The target is the phosphohistidine phosphatase SixA from an unclassified Planctomycetota bacterium.

Target sequence: MKVYLVRHGDAVSSGVDPQRPLSEQGRADIRKIASFIKPLEISVEHIWHSGKARAAQTAEIIAGAVDVERNCSARDGLGPNDDATSIADELDAYDTDLMIVGHLPFLWNLTSLLVASKETADVVAFDAGAIACLNHRDHGPWQINWMITPELLS

Starting nanobody, numbered sequentially along the chain: QVQLQESGGGLVQAGGSLRLSCAASGRDSDVVIEGWFRQAPGKEREFVATVNVSSGSTVYADFVKGRFTLSRDNAKNMVYLQMNSLKPEDTAVYYCGALGPVKHGPFPILKAYWGQGTQVTVSS

Modelled complex:
Amino acid sequence: MKVYLVRHGDAVSSGVDPQRPLSEQGRADIRKIASFIKPLEISVEHIWHSGKARAAQTAEIIAGAVDVERNCSARDGLGPNDDATSIADELDAYDTDLMIVGHLPFLWNLTSLLVASKETADVVAFDAGAIACLNHRDHGPWQINWMITPELLS
Amino acid sequence: QVQLQESGGGLVQAGGSLRLSCAASGRDSDVVIEGWFRQAPGKEREFVATVNVSSGSTVYADFVKGRFTLSRDNAKNMVYLQMNSLKPEDTAVYYCGALGPVKHGPFPILKAYWGQGTQVTVSS
Repeated sequence: MKVYLVRHGDAVSSGVDPQRPLSEQGRADIRKIASFIKPLEISVEHIWHSGKARAAQTAEIIAGAVDVERNCSARDGLGPNDDATSIADELDAYDTDLMIVGHLPFLWNLTSLLVASKETADVVAFDAGAIACLNHRDHGPWQINWMITPELLS
Repeated sequence: QVQLQESGGGLVQAGGSLRLSCAASGRDSDVVIEGWFRQAPGKEREFVATVNVSSGSTVYADFVKGRFTLSRDNAKNMVYLQMNSLKPEDTAVYYCGALGPVKHGPFPILKAYWGQGTQVTVSS
């Protein structure tokens, strides 16, 4: 099974808007990523996001570029500073493909738990709008299949 | 490194046809996606027609399905786009593009590789 870990696009500062929605650049970056992943024919059961505006807006744009079997929805436990252990344990037992739109350091910690017990985030650079595809084979360790960032698609 | 070169662009009247060609060279055996993209003035680059190299599946953008046909000559490493029933809205720079890994890294970081682009202009 595969999980796609997405860092939300660039967001305005809280001084500009307390809810921190995507900036115009953030929306452009996510639309660019979406246009490149659409040909990959990605299919997921769910898109989960943190419920924060920047994550929800990122998830909404990407949902137009992938096949979502069930829904795109907010989940508790995906906030920037939430403990990733519970989600990592759930993913280890999950049997269908998923996408998670989240934040740093949470995605850093989640990736480290899945790929290696305590590996540092130096292995994965999550720029704003980046997508990492992780593969879980039959009770084995997770592996990074690929990663895309908006900068590398220019 | 993948190198891509387009040809076949030009000026055509609405309802006309063009055939775009893309020659690929270099280390393109690692390519995941290859095909055609376009960019109109003031818009973002968008995919038009691509092939998933591992599955062999061809995917078309919704706006071009039925009018455009992507084909490959595997022996010559060529990708073609037959464009029929052209509309003024199809006016754009058309790019041959490929999505493939960067050369040296601990895991596959995917990068877009582009040709120079070829202008397609459809007059009414």

All structures and outcomes described here come from computation, and none from experiment.

The first variant makes the binder substitutions N52T and F107Y, and predicted binding is reduced. In CDR3, Tyr107 keeps the phenylalanine's contacts with target Val123, Ile144 and Met147 and adds Val124. In CDR2, Asn52 grazes target Pro39, Leu40 and Glu41, whereas threonine grazes only Pro39. These small shifts do not clearly explain the loss, and the starting design remains the parent sequence.

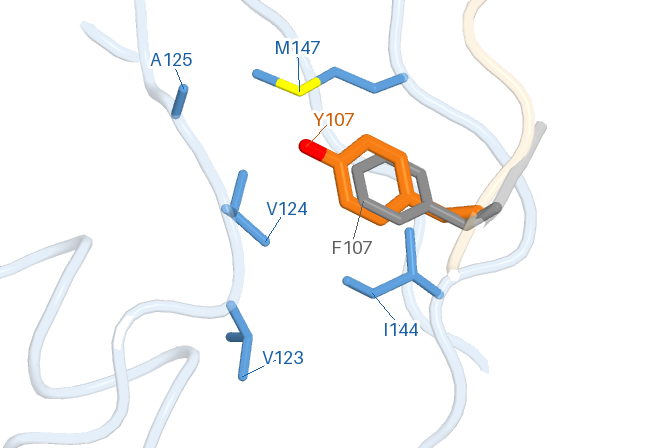
F107Y beside target Val123, Val124, Ile144 and Met147, with the old side chain gray, the new one orange and target residues blue. Dashes in these pictures mark polar contacts in a single prediction; the text follows the consensus of the predictions, so the two can differ.

S55Y with L99F is strongly disfavored by the calculation. In the parent sequence, Ser55 of CDR2 brushes target Glu41, and Leu99 of CDR3 rests against target Ile148. The variant cannot be placed reliably on the target. Either aromatic ring may be too bulky for its site, and neither is kept.

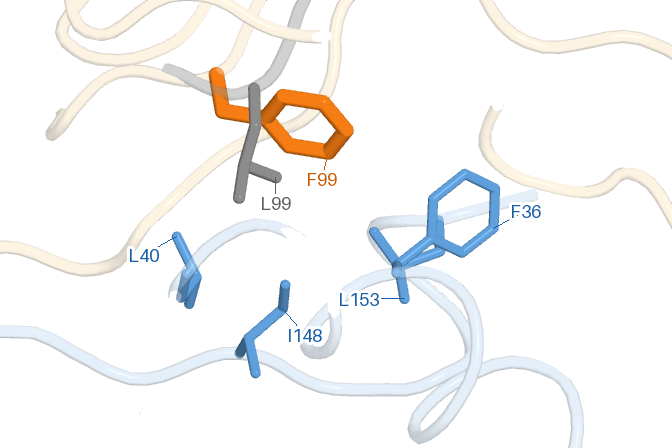
L99F with target Phe36, Leu40, Ile148 and Leu153.

The combination S55T, F107L and I109V is predicted to be helpful. Leu107 retains target Val123 and Met147 and exchanges Ile144 for Val124, suggesting that this hydrophobic patch does not require a ring. Val109 touches target Met147 and Leu152 as lightly as isoleucine does, while Thr55 loses the faint contact with target Glu41. All three enter the parent sequence.

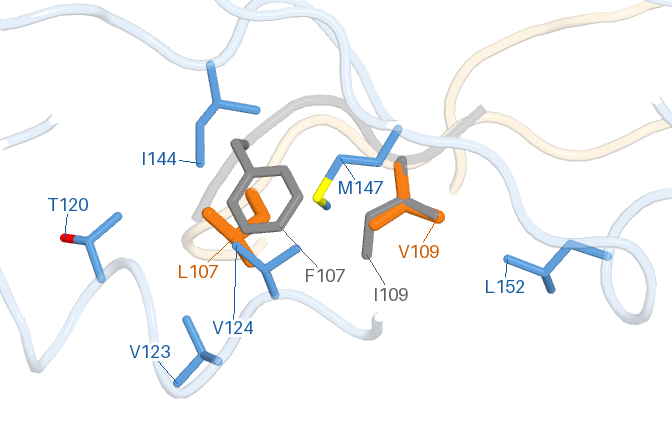
F107L and I109V with target Val123, Val124, Ile144, Met147 and Leu152.

With S57V, V102I and L110F, predicted binding is reduced. Val57 replaces a hydrogen bond to target Glu41 with nonpolar contact, and binder Val59 shifts from target Glu41 to Lys38. Ile102 just reaches target Leu152. Phe110, like leucine, lies against target Trp146 and Ile148 and forms a backbone hydrogen bond with Met147. The cause of the loss is not isolated, and the parent sequence stands.

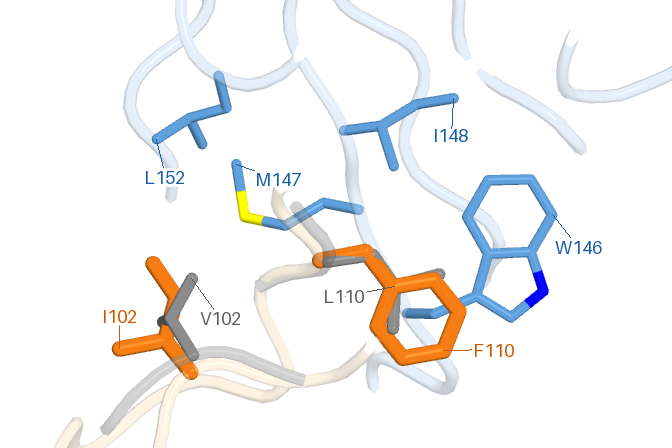
L110F and V102I with target Trp146, Met147, Ile148 and Leu152.

V32P, P108L and L110F together are predicted to be very harmful and are discarded. No dependable complex emerges. In the parent sequence, Val32 of CDR1 skims target Leu40, while Pro108 fits against Ile144, Asn145 and Trp146 on a target strand and hydrogen-bonds through its backbone to Met147. Proline restricts backbone shape, so either adding or removing one could disturb a loop.

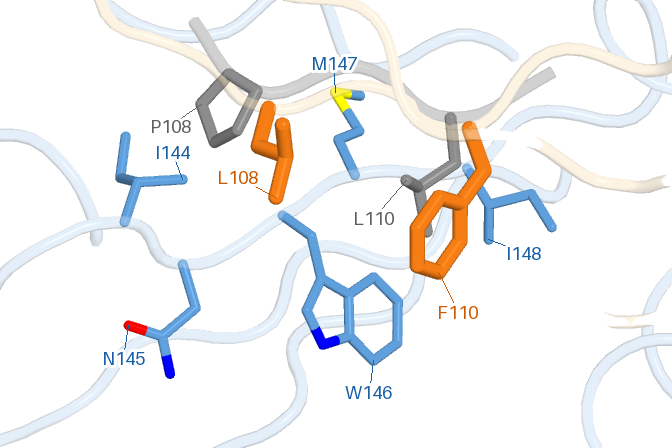
L110F and P108L along target Ile144 to Ile148.

The next variant carries L99I, L107I and L110I, and predicted binding is greatly reduced. Ile99 still meets target Phe36, and Ile110 preserves the leucine's contacts. Ile107, however, gives up target Val123 and Met147 while gaining Ile144. Binder Pro108 also loses target Ile144 and Trp146, and binder Lys111 loses target Leu152. Isoleucine branches closer to the backbone than leucine, which may alter how CDR3 lies. The leucines stay.

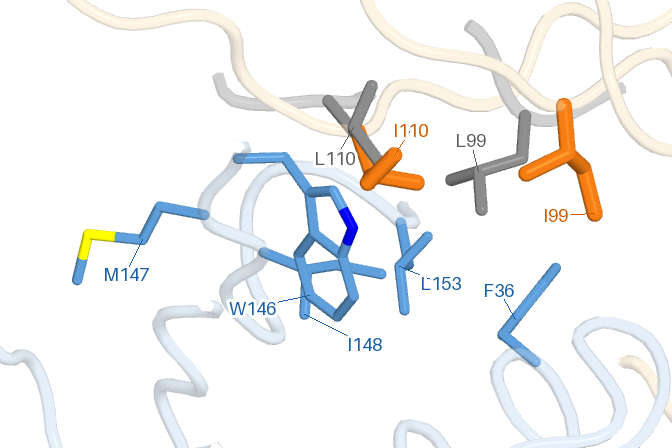
L110I and L99I with target Phe36, Trp146, Met147, Ile148 and Leu153.

The calculation strongly disfavors N52A, S54N and L110D, and none is adopted. The binding geometry becomes uncertain. Asn52 has only slight contact with target Pro39 in the parent sequence, and Ser54 has no consistent partner. The likeliest culprit is therefore Asp110, which would put a charge where leucine covers the hydrophobic side chains of target Trp146 and Ile148.

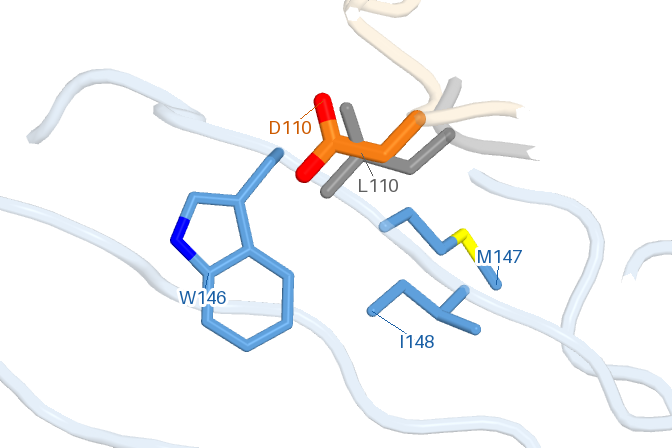
L110D with target Trp146, Met147 and Ile148.

Pairing S57V with H104L improves predicted binding, and this variant becomes the parent sequence. Val57 again trades the hydrogen bond to target Glu41 for nonpolar contact, while neither residue at binder position 104 touches the target consistently. Binder Asn52 now sits against target Pro39 and hydrogen-bonds to its backbone, and framework Phe47 gains target Ser35. These gains may outweigh lost contacts, including those of binder Thr50 with target Pro39 and binder Leu107 with target Val123.

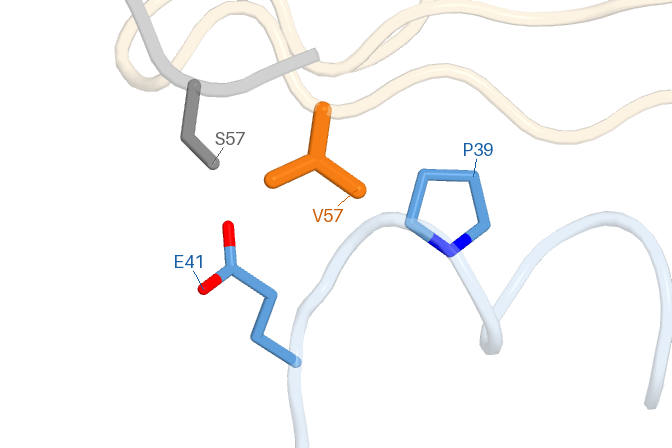
S57V with target Pro39 and Glu41.

N52Q, L99S and P108N sharply reduce predicted binding and are rejected. The model finds no convincing arrangement of the two proteins. Glutamine may be too long to reproduce the Asn52 hydrogen bond, serine offers little to cover target Phe36 and Ile148, and asparagine lacks the ring that Pro108 sets against the target strand. Any of these could contribute.

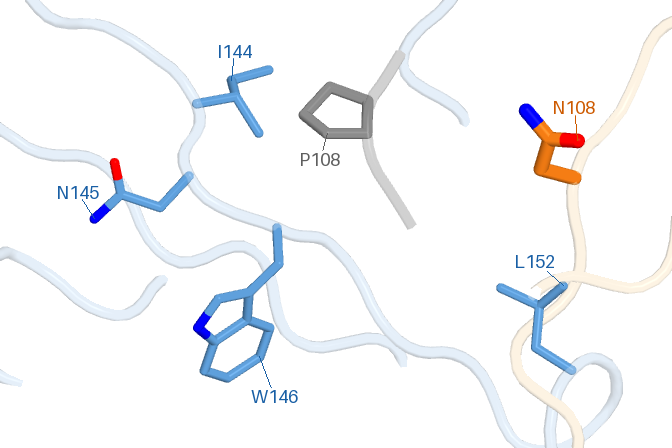
P108N laid onto the earlier design's pose, with target Ile144, Asn145, Trp146 and Leu152.

A variant bearing V59I, P108V and L110I is predicted to be very harmful. Val108 keeps the backbone hydrogen bond to target Met147 but loses the proline's contacts with Ile144, Asn145 and Trp146. Ile110 retains the leucine's partners. In CDR2, Ile59 exchanges target Lys38 for Glu41, and the hydrogen bonds from Asn52 to target Pro39 and from Thr55 to target Glu41 disappear. Backbone pairing alone seems insufficient, and the parent sequence is retained.

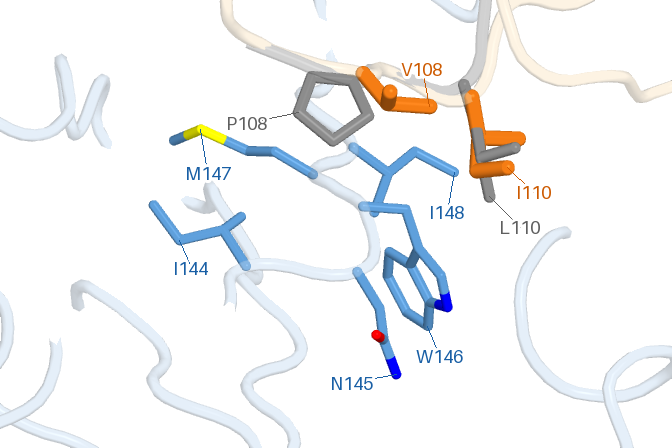
L110I and P108V along target Ile144 to Ile148.

For I33E, T55R and K111F, predicted binding falls steeply, so these too are set aside. The variant has no trustworthy bound position. In the parent sequence, Ile33 of CDR1 covers target Pro39 and Leu40, Thr55 hydrogen-bonds to target Glu41, and Lys111 leans on target Leu152. Arginine could in principle pair with Glu41, but a charged glutamate seems poorly suited to the nonpolar site of Ile33.

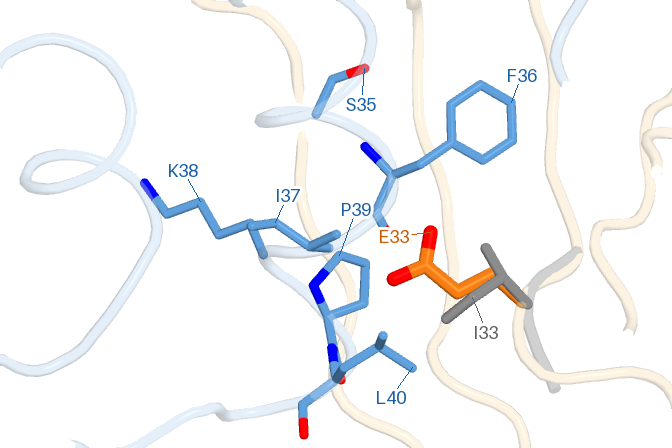
I33E laid onto the earlier design's pose, with target Ser35 to Leu40.

T50I, N52S and A112S are heavily disfavored as a group and are dropped. Again the complex is poorly defined. Isoleucine adds bulk where Thr50 only skims target Ser35 and Pro39, and serine may be too short to replace the Asn52 hydrogen bond. Ser112 would bring a hydroxyl to where alanine nestles against target Leu153 and pairs through its backbone with Leu152.

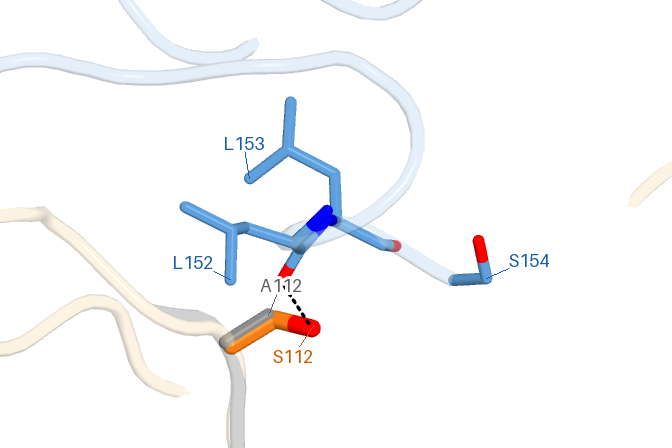
A112S with target Leu152, Leu153 and Ser154.

Introducing V109W and L110Y is predicted to be severely harmful, and the parent sequence is kept. No reliable binding mode is found. Val109 normally contacts target Met147 and Leu152, and Leu110 contacts target Trp146 and Ile148. Adjacent large rings may crowd this stretch of CDR3 away from the strand it pairs with.

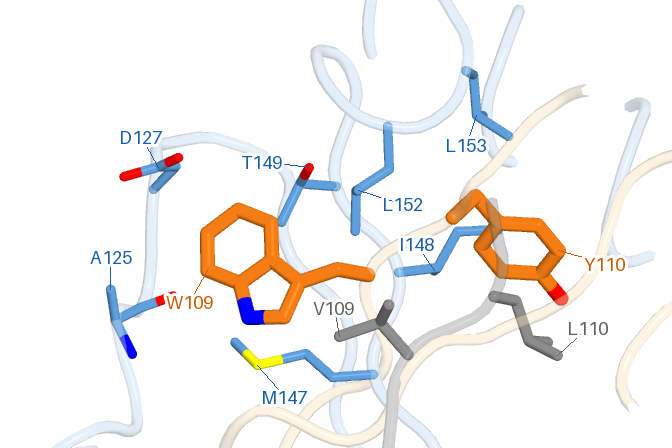
V109W and L110Y laid onto the earlier design's pose, with target Met147, Ile148, Leu152 and Leu153.

V57F, P106D and A112F greatly reduce predicted binding and are not carried forward. The binder's placement cannot be resolved. Phe57 enlarges the residue beside target Glu41, and Asp106 puts a negative charge where proline meets target Val123 and the acidic Glu119. Phe112 may not fit the space that alanine occupies against target Leu153.

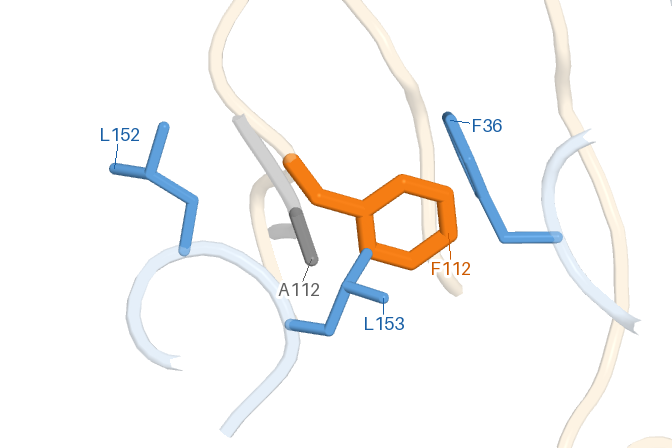
A112F with target Phe36, Leu152 and Leu153.

The set V32L, V57I and P108G is also strongly disfavored by the calculation. Leu32 makes fuller contact with target Leu40, and Ile57 stays against target Glu41. Gly108 keeps the backbone hydrogen bond to target Met147 but leaves Ile144, Asn145 and Trp146 without the proline's cover, and binder Pro106 loses target Val123. Losing the ring and stiffness of Pro108 is the most plausible cause. The parent sequence is unaltered.

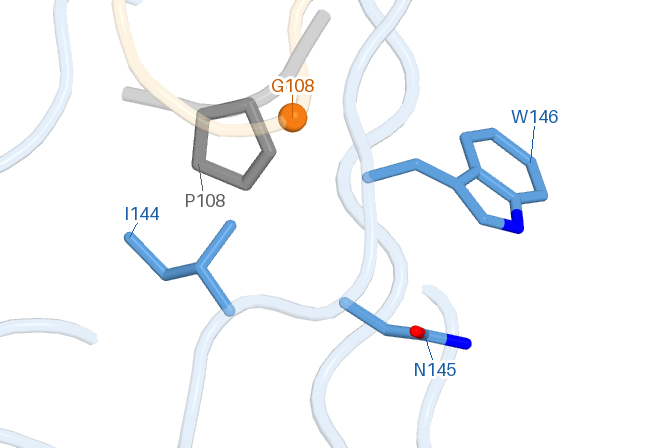
P108G with target Ile144, Asn145 and Trp146.

With G100A, P106G and L110F, predicted binding is improved, and all three are adopted. Phe110 keeps the contacts with target Trp146 and Ile148 and the backbone hydrogen bond to Met147. Ala100, like glycine, has no consistent target partner. Gly106 gives up target Glu119 and Val123, while binder Leu107 regains Val123 and releases Ile144. Since L110F also appears in two disfavored variants, the gain can be credited only to the combination.

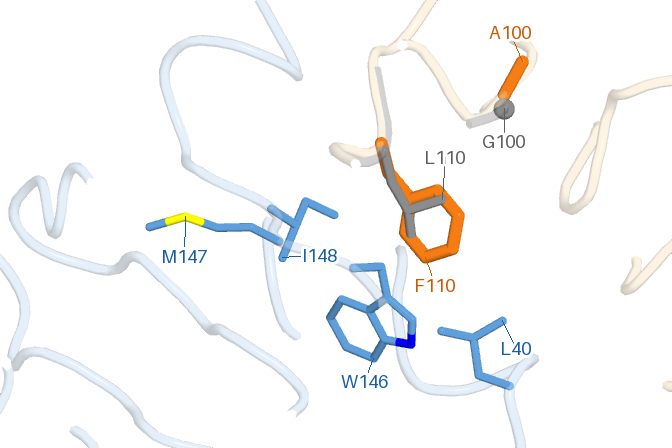
L110F and G100A with target Leu40, Trp146, Met147 and Ile148.

This variant is the best overall. It carries S55T, S57V, G100A, H104L, P106G, F107L, I109V and L110F, has a confidently modelled interface, and is predicted to bind far better than the starting design.

Final sequence: QVQLQESGGGLVQAGGSLRLSCAASGRDSDVVIEGWFRQAPGKEREFVATVNVSTGVTVYADFVKGRFTLSRDNAKNMVYLQMNSLKPEDTAVYYCGALAPVKLGGLPVFKAYWGQGTQVTVSS

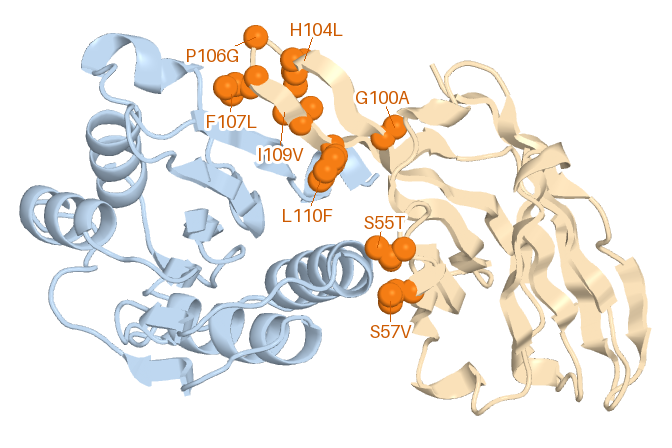
The whole final complex, with the target pale blue, the binder pale orange and side chains that differ from the start as orange spheres.

The predictions favor a binder whose CDR3 runs along the target strand from Ile144 to Ile148, with backbone hydrogen bonds from binder positions 108 and 110 to target Met147 and from position 112 to target Leu152. The preferred side chains are hydrophobic: leucine at 107 for target Val123 and Val124, proline at 108, valine at 109, phenylalanine or leucine at 110 for target Trp146 and Ile148, and a small alanine at 112.

On the target's helical surface, binder Leu99 and framework Phe37 and Trp114 cover Phe36. Binder Ile33 covers target Pro39 and Leu40, Asn52 supplies a hydrogen bond to the Pro39 backbone, and valines at 57 and 59 meet target Glu41 and Lys38, respectively.

Every variant that replaces binder Asn52, Leu99, Pro108 or Ala112 is disfavored, although always alongside other substitutions. With the same caveat, the calculations argue against acidic residues at binder positions 33 and 110, isoleucine at 110, and large rings at both 109 and 110 together.